# Side-chain replacements in an antibody Fv against a bacterial ankyrin repeat protein

## The starting interface

The starting design is an antibody Fv whose heavy and light chains both rest on a bacterial ankyrin repeat domain-containing protein.

Target sequence: MNRTLVEDFVIYAHSDLDMTKKLLEREPMLINAMMDWGGGDWETALGGASHMGRKDIVGFLLEKGARIDIFCATMMGQLEAVRSFLTLQPKLIDSRGPHGFNLHFHAQLAGNEADRMVEYLQSIKRIELRPNPFAKPPSS

Starting design: VH: EVQLVESGGGLVQPGGSLRLSCAASGFRFRINLDNWVRQAPGKGLEWVSWITNFGGNTYYADSVKGRFTISRDNAKNSLSLQMNSLRDEDTAVYYCARSVFGYALFGMSVWGQGTTVTVSS VL: DIQMTQSPSSVSASVGDRVTITCRASQGIDEDLAWYQQKPGKAPKFLIYAADKLASGVPSRFSGSGSGTDFTLTISSLQPEDFATYYCLQSMGYAYTFGGGTKVEIK

Predicted complex (target, then binder):
Amino acid sequence: MNRTLVEDFVIYAHSDLDMTKKLLEREPMLINAMMDWGGGDWETALGGASHMGRKDIVGFLLEKGARIDIFCATMMGQLEAVRSFLTLQPKLIDSRGPHGFNLHFHAQLAGNEADRMVEYLQSIKRIELRPNPFAKPPSS
Amino acid sequence: EVQLVESGGGLVQPGGSLRLSCAASGFRFRINLDNWVRQAPGKGLEWVSWITNFGGNTYYADSVKGRFTISRDNAKNSLSLQMNSLRDEDTAVYYCARSVFGYALFGMSVWGQGTTVTVSS
Amino acid sequence: DIQMTQSPSSVSASVGDRVTITCRASQGIDEDLAWYQQKPGKAPKFLIYAADKLASGVPSRFSGSGSGTDFTLTISSLQPEDFATYYCLQSMGYAYTFGGGTKVEIK
């Protein structure tokens, strides 16, 4: 598979649903392709859409067979799925997704479920929360 | 080869307006957070505002909130700061700076050379 | 907003000296601290990120340490080109804040 094509697909999945659809139609095998950014920073299209909070792009990719992970489930506000992941693999609470973004970071993007998801994760491991700039900051 | 270049500085009277621009070049397409930072003559660095390159979220220092507006044109890869109701204390060199996300959020790794704004009657 | 208290405000030192600069955050910021060097008339230069990681091209005599609220920049053997003002920056909060700066001067 062409490295430039994988890179483009992963990048577009952060913000551009239409281009994500076009590239996937051209090359269906991109669905689970992984971009290596170096230094152990690996990312799929689903991973990019997840940490950007793009539920529309995540939904499309999942429908097309993207392999869901705990970071995506967290961003989507799927509390019972996240609980099941952590029951099966408790050390995932310490894990980092693409670019080093952890579960608590993804939880802030869960919309109406964000507070509940953050509260759940904090009950398992209490950390100092970094505000997520892609989640809407409080206005004054 | 990555570069940020500010423009639009100048002399303006109190109460006036000015628009700063920042052109970015040489960057690969990556997520980032763009900033304005200022430095008054003989003083330290003061963060002014940031904007995300996707999603358009913004945040402002209390000292400029309501008077300054940060914006971004992703097609032109350019950053702007609209400054209204300028005061003497807004006199500073204004830098644009880019935070590139990676191993957690970390500081502004790329800076422009600055553009000078002088607010004086 | 998270306040950053940087000390000392200035230090007078000779070439070869070990110089230590500190920043204290008003609340925990994990490792979300960067250090910058600024020479007169120039933009700040990125030195340290994530509290202890050296930016590309920065000499190994610079090091950072700390986590939580207390952070340190160390220059192990001061060189003539190191006379400058140094700033810390926290990027944990929505609003970012710099420390007040430390001017390193020739003795």

Every structure here is predicted, and every outcome is inferred from those models without measurement. Binder residues carry H: (heavy) or L: (light), target residues have no prefix, and numbering is sequential along each chain.

CDR-H1 lies along an N-terminal helix, where H:Arg28 pairs with Glu7, H:Phe29 meets Ile11 and H:Ile31 meets His14. CDR-H2 and CDR-L3 cover the proline-rich loop around Pro133, CDR-H3 reaches His99, and L:Asp32 forms a salt bridge with Arg130. Each round modifies the template, the best design so far, and is compared with it.

## The N-terminal helix and the proline-rich loop

Round 1 combines H:F29G and H:F54L, with no predicted change. Glycine keeps only a marginal contact with Ile11, and leucine grazes Ser15 where the ring covered Ser15 and Met52. H:Arg30 moves onto Ile11, which may compensate.

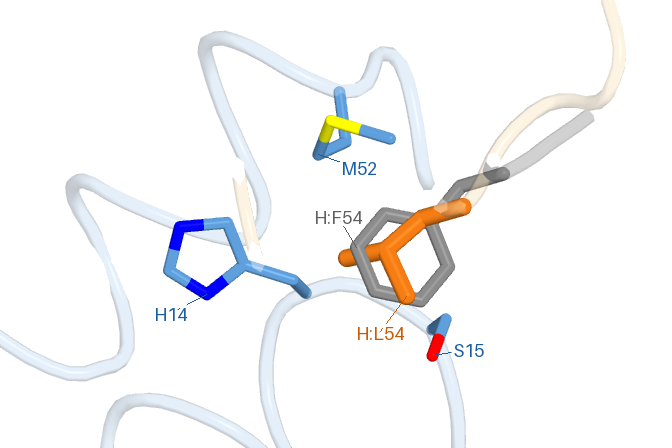
H:F54L beside His14, Ser15 and Met52, with the old side chain gray, the new one orange and target residues blue. Throughout, dashed lines are the polar contacts of just the one model drawn; a bond that most other predictions lack is treated as absent in the text.

In round 2, H:R28S with L:Y94F brings a large predicted loss. Serine cannot reproduce the Glu7 salt bridge, and phenylalanine lacks the hydroxyl of the tyrosine lying against Pro131, Pro137 and Pro138. The variant cannot be placed reliably on the target, so its contacts are unknown.

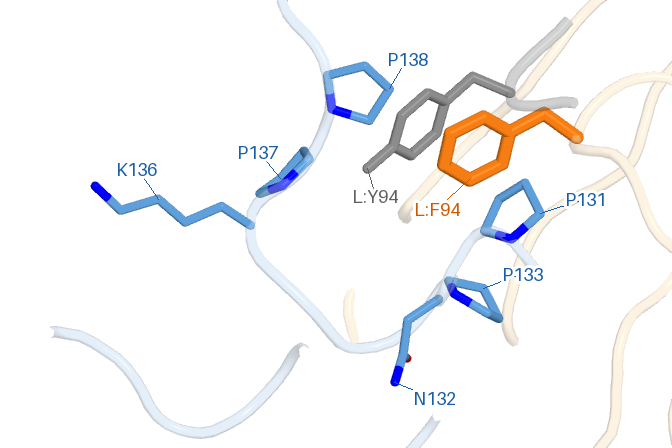
L:Y94F with the target loop from Pro131 to Pro138.

Round 3, H:F29L with H:Y103F, performs about like the template. H:Leu29 meets Tyr12 instead of Ile11, H:Phe103 gives up the tyrosine's faint contacts with Gly39 and His99, and H:Phe54 leaves Met52. Neither the ring of H:Phe29 nor the hydroxyl of H:Tyr103 appears essential.

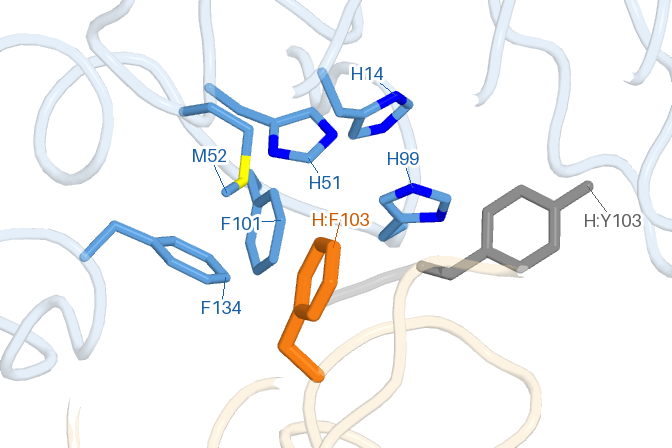
H:Y103F, with the old binder overlaid on the new pose, shown with His14, His99, Phe101 and Phe134.

## The aromatic surface and the Arg130 region

Round 4 introduces H:Y103P and H:F106W, and outperforms the template in silico. H:Phe106 has no steady partner, whereas tryptophan reaches Phe101, Phe105 and Arg130. Its broad indole suits both aromatic rings and arginine, making it the likelier contributor. Proline only brushes Gly38, although it could help by stiffening CDR-H3. Both replacements are carried forward.

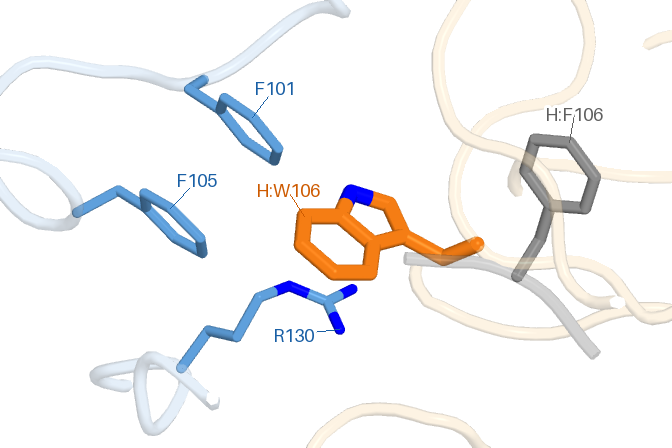
H:F106W with Phe101, Phe105 and Arg130.

The calculation disfavors round 5, H:I31F with L:G93N. H:Ile31 sits among His14, His51, His99 and Phe134; phenylalanine keeps Phe134 but exchanges the histidines for Met52. The pose shifts and CDR-H2 loses packing against His14 and Phe134, suggesting that the ring is too bulky here. L:Asn93, like glycine, only skims Pro131.

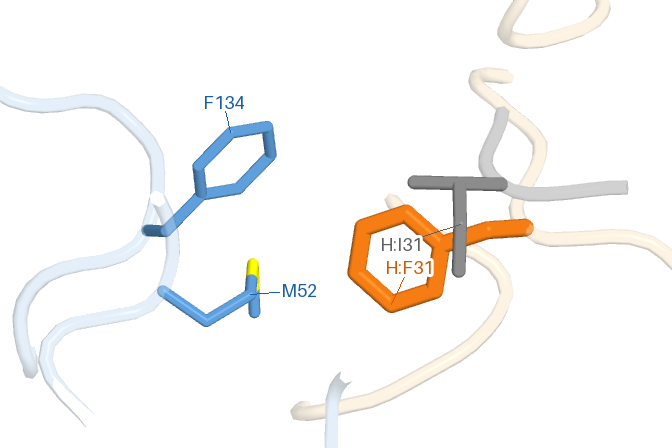
H:I31F near Met52 and Phe134, with the old binder overlaid on the new pose.

Round 6 tests L:D32Y and L:G93M, and predicted binding stays level. Tyrosine lies against Arg130 without the salt bridge, while methionine makes fuller contact with Pro131. In the shifted pose, H:Arg28 pairs with Asp8 and H:Arg30 with Glu7, possibly offsetting the lost bridge and reduced packing elsewhere. The template is unchanged.

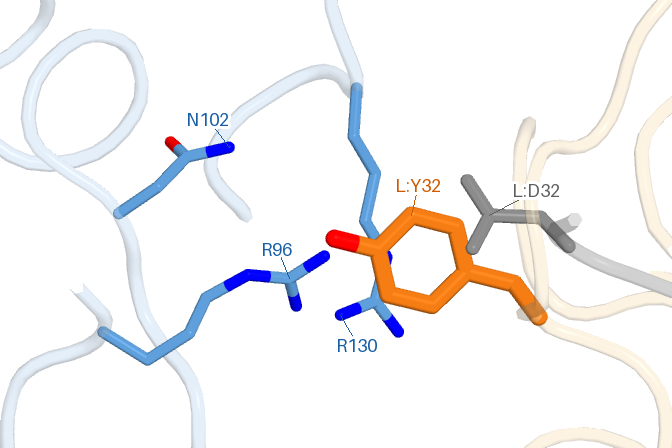
L:D32Y with Arg96, Asn102 and Arg130.

In round 7, H:F54L, H:A104D, L:M92F and L:Y94L together yield a predicted gain. L:Phe92 adds Leu129 and Pro131 to methionine's contacts with Glu128 and Arg130, and L:Leu94 holds Pro131 while trading Pro138 for Pro133. A flat ring and a compact aliphatic group plausibly suit this loop's nonpolar surfaces. H:Leu54 retains only Met52, H:Asp104 has no stable partner, and a shift in pose pairs L:Asp30 with Arg96. No single replacement can be credited, and all four enter the template.

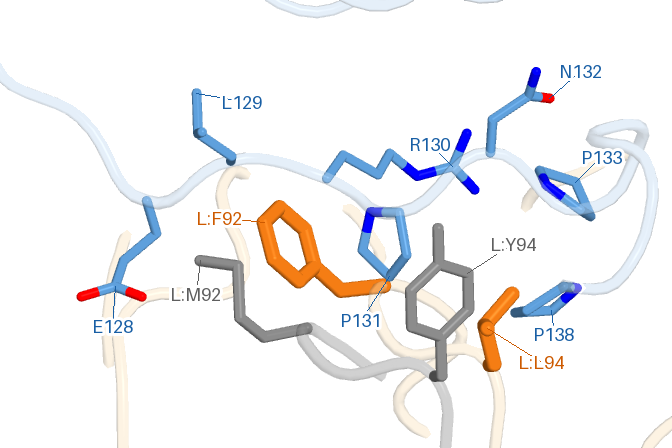
L:M92F and L:Y94L along the target segment from Glu128 to Pro133.

Round 8, L:F92D with L:L94F, is predicted to destabilize the complex greatly. Aspartate reduces the ring's broad coverage to a glancing contact with Pro131, and its charge may be unwelcome near Glu128. L:Phe94 leaves Pro131 and Pro133 for Pro137. The binder shifts, breaking the bridge from L:Asp30 to Arg96.

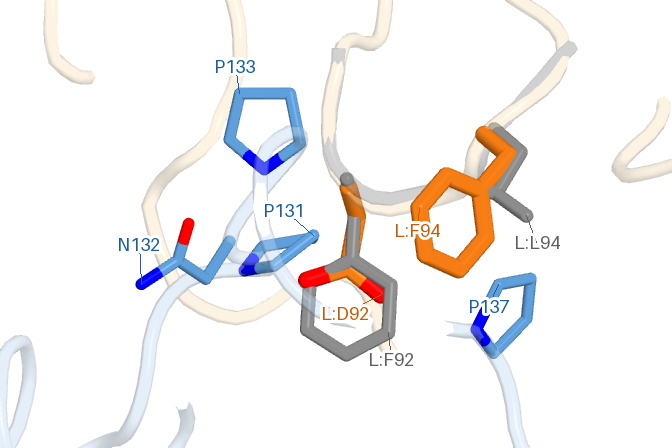
L:F92D and L:L94F near Pro131, Pro133 and Pro137, with the old binder overlaid on the new pose.

## CDR-H3 and the His99 loop

Round 9 makes H:L54T, H:G102L, H:L105V and H:W106M, and is predicted to bind far worse. H:Val105 and H:Met106 lose their predecessors' packing against His99, and H:Thr54 scarcely reaches Met52. H:Leu102 adds bulk but no firm contact. Reduced nonpolar coverage is a plausible cause, though its source is not isolated.

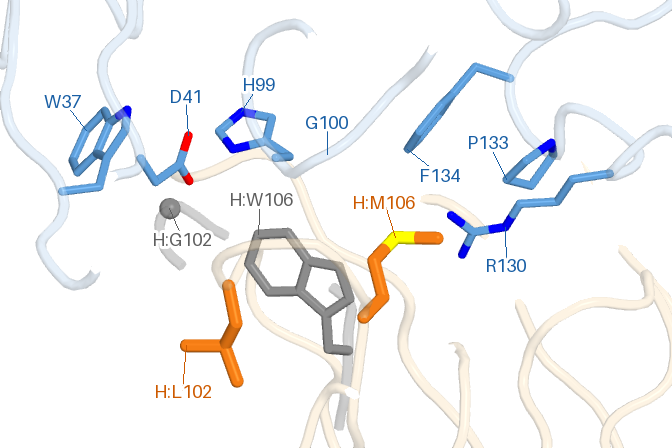
H:W106M and H:G102L with Asp41, His99 and Arg130.

With H:F101T and L:D32Y, round 10 underperforms in silico. The small, polar threonine loses the ring's contacts with His99 and Phe134. Tyrosine exchanges the Arg130 salt bridge for packing and a hydrogen bond. Because L:D32Y is tolerated in round 6, albeit in another background, suspicion falls mainly on removing H:Phe101.

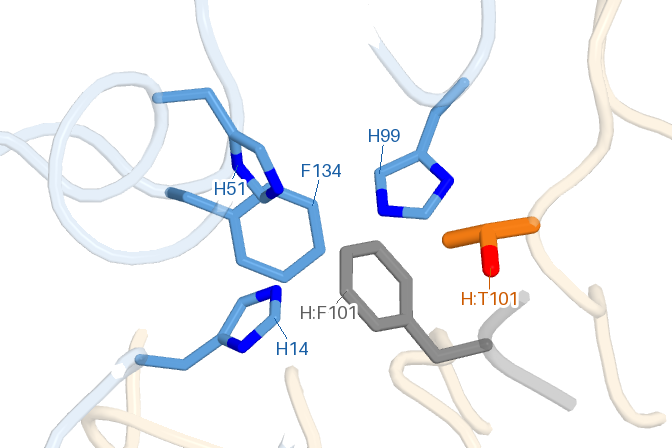
H:F101T with His14, His51, His99 and Phe134.

## CDR-H1 and its acidic neighbors

Round 11 combines H:R28T, H:F29L, H:R30I and L:K53L, a set strongly disfavored by the calculation. H:Thr28 loses the Glu7 salt bridge, and H:Ile30 meets Ile11 instead of Trp37 as the pose moves. Neither new leucine engages the target. Removing both arginines probably spoils the charge match with this acidic surface.

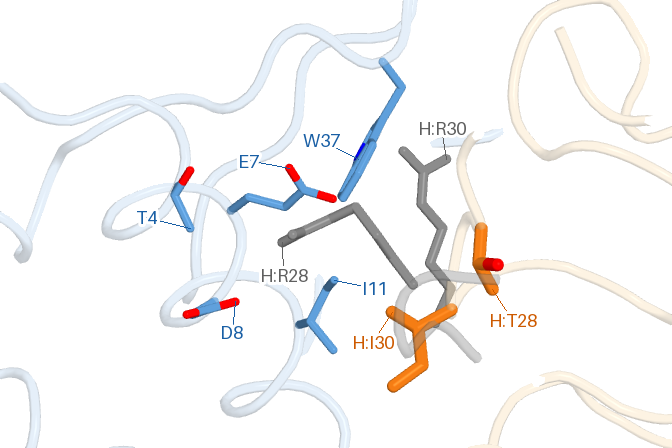
H:R28T and H:R30I near Glu7, Asp8, Ile11 and Trp37.

In round 12, H:F29G with H:I31L is predicted to stabilize the complex. Leucine keeps Phe134 and exchanges His14 for Phe101, while glycine remains as marginal at Ile11 as the ring it replaces. The pose adjusts: H:Arg30 pairs with Asp41 and H:Leu54 reaches Ile11, although H:Asn57 loses hydrogen bonds to the target backbone. Leucine's different branching and glycine's flexibility may together reseat the loop. Both replacements join the template.

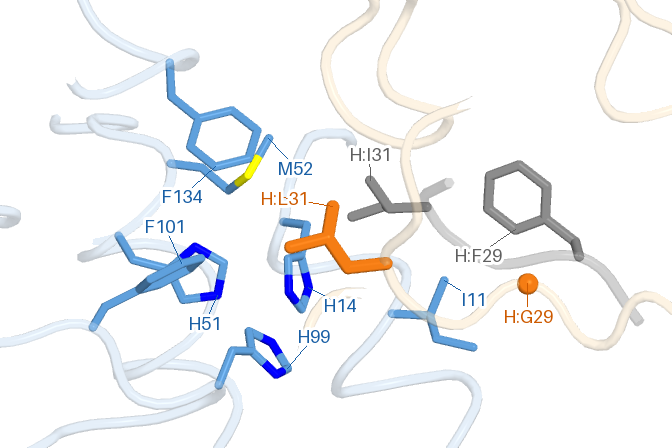
H:I31L and H:F29G with Ile11, His14, Phe101 and Phe134.

## The light-chain loops and the interface rim

Round 13, L:E31N with L:K53N, is neutral in the calculation and is not retained. Neither position has a steady target contact before or after. H:Arg28 loses its hold on Glu7, suggesting that this particular pairing is dispensable while the arginine remains.

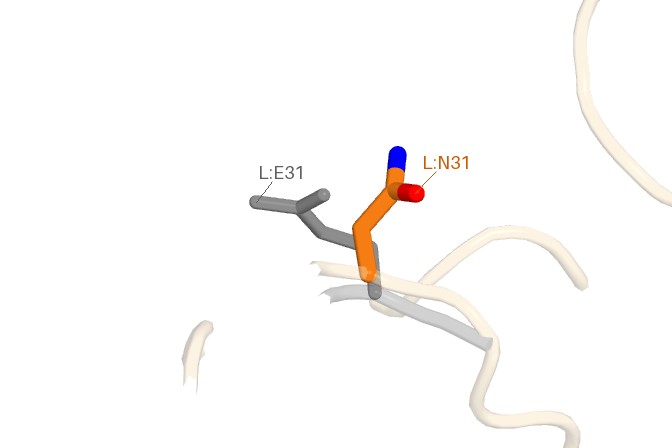
L:E31N, with no target residue near enough to draw.

Round 14 pairs H:G56S with L:S91T, and the predicted loss is large. H:Ser56 stays off the target, as glycine does, and L:Thr91 preserves the backbone hydrogen bond to Arg130, so local contacts do not explain the result. Elsewhere, some contacts form, but H:Leu54 leaves Ile11 and His14, and H:Pro103 leaves His99. An indirect effect on loop shape is possible.

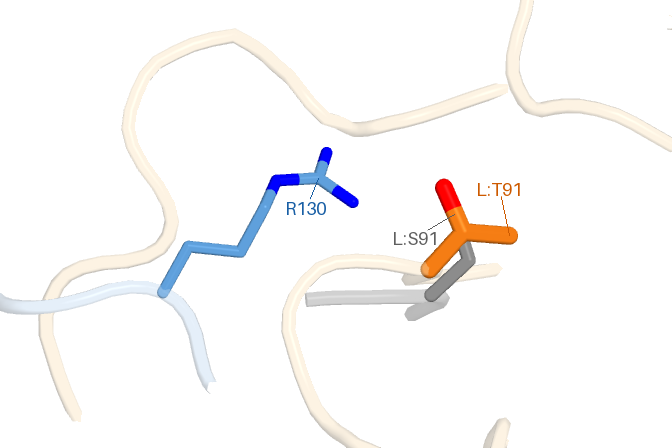
L:S91T beside Arg130.

Carrying H:R30Y and L:D32Q, round 15 underperforms by a wide margin in silico. Tyrosine rests on Ile11 and Trp37 but lacks arginine's salt bridge to Asp41 and hydrogen bond to the Trp37 backbone. Glutamine touches Arg130 without pairing with its charge. Neutral packing apparently cannot replace both bridges at once.

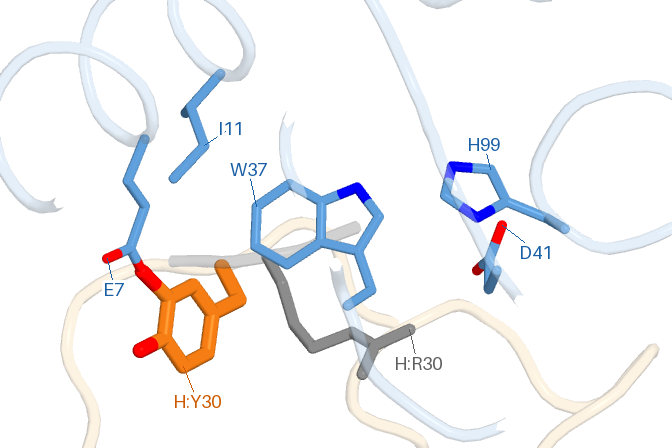
H:R30Y with Ile11, Trp37 and Asp41.

Round 16, L:G93F with L:L94V, is predicted to bind worse. Phenylalanine settles against Pro131, which glycine only grazes, while the shorter valine loses Pro131 and keeps Pro133. H:Tyr59 gains contact with Pro133, but H:Trp106 leaves Phe101 and L:Gln27 loses its hydrogen bond to Glu128. Redistributing bulk in CDR-L3 may disturb neighboring loops.

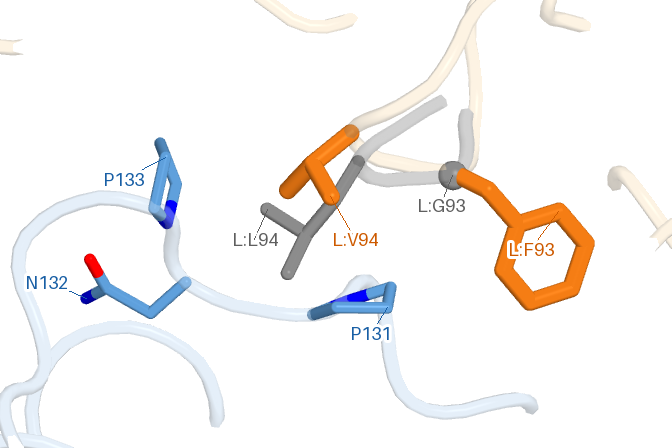
L:G93F and L:L94V beside Pro131, Asn132 and Pro133.

## The whole interface

The best design is the round 12 template, which is predicted to bind far better than the start and has a confidently modelled interface. It carries H:F29G, H:I31L, H:F54L, H:Y103P, H:A104D, H:F106W, L:M92F and L:Y94L.

Final design: VH: EVQLVESGGGLVQPGGSLRLSCAASGFRGRLNLDNWVRQAPGKGLEWVSWITNLGGNTYYADSVKGRFTISRDNAKNSLSLQMNSLRDEDTAVYYCARSVFGPDLWGMSVWGQGTTVTVSS VL: DIQMTQSPSSVSASVGDRVTITCRASQGIDEDLAWYQQKPGKAPKFLIYAADKLASGVPSRFSGSGSGTDFTLTISSLQPEDFATYYCLQSFGLAYTFGGGTKVEIK

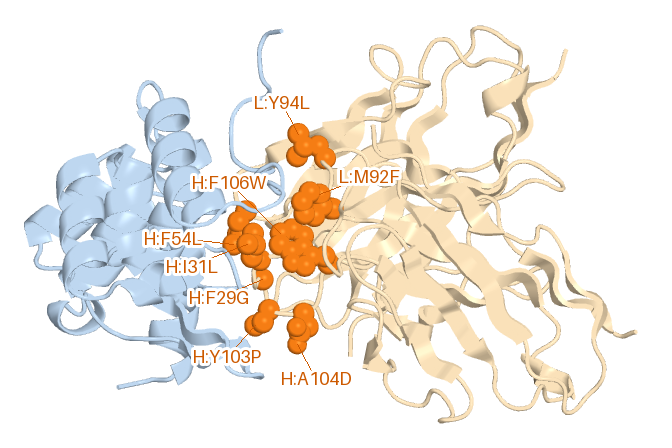
The final complex, with the target pale blue, the binder pale orange and side chains that differ from the start as orange spheres.

Because replacements are always tested in groups, preferences at single positions remain inferences. On the acidic side, the predictions favor positive charge: H:Arg28 facing Glu7 and Asp8, and H:Arg30 facing Asp41. At the center they favor aromatic H:Phe101 and H:Trp106, together with aliphatic H:Leu31, against the surface formed by His99, Phe101, Phe105 and Phe134. Leucine suffices at H:54, and H:29 needs no side chain.

Along the proline-rich loop, the predictions favor a ring at L:92 and leucine at L:94, supported by H:Trp50, H:Thr52 and H:Asn57. L:Asp32 complements Arg130, although tyrosine is tolerated there in one setting. The calculation disfavors combinations that remove the CDR-H1 arginines or the rings at H:101 and H:106, place phenylalanine at H:31 or L:94, or put an acid at L:92. It also argues against enlarging H:Gly56 and L:Ser91 together, however conservative those replacements look.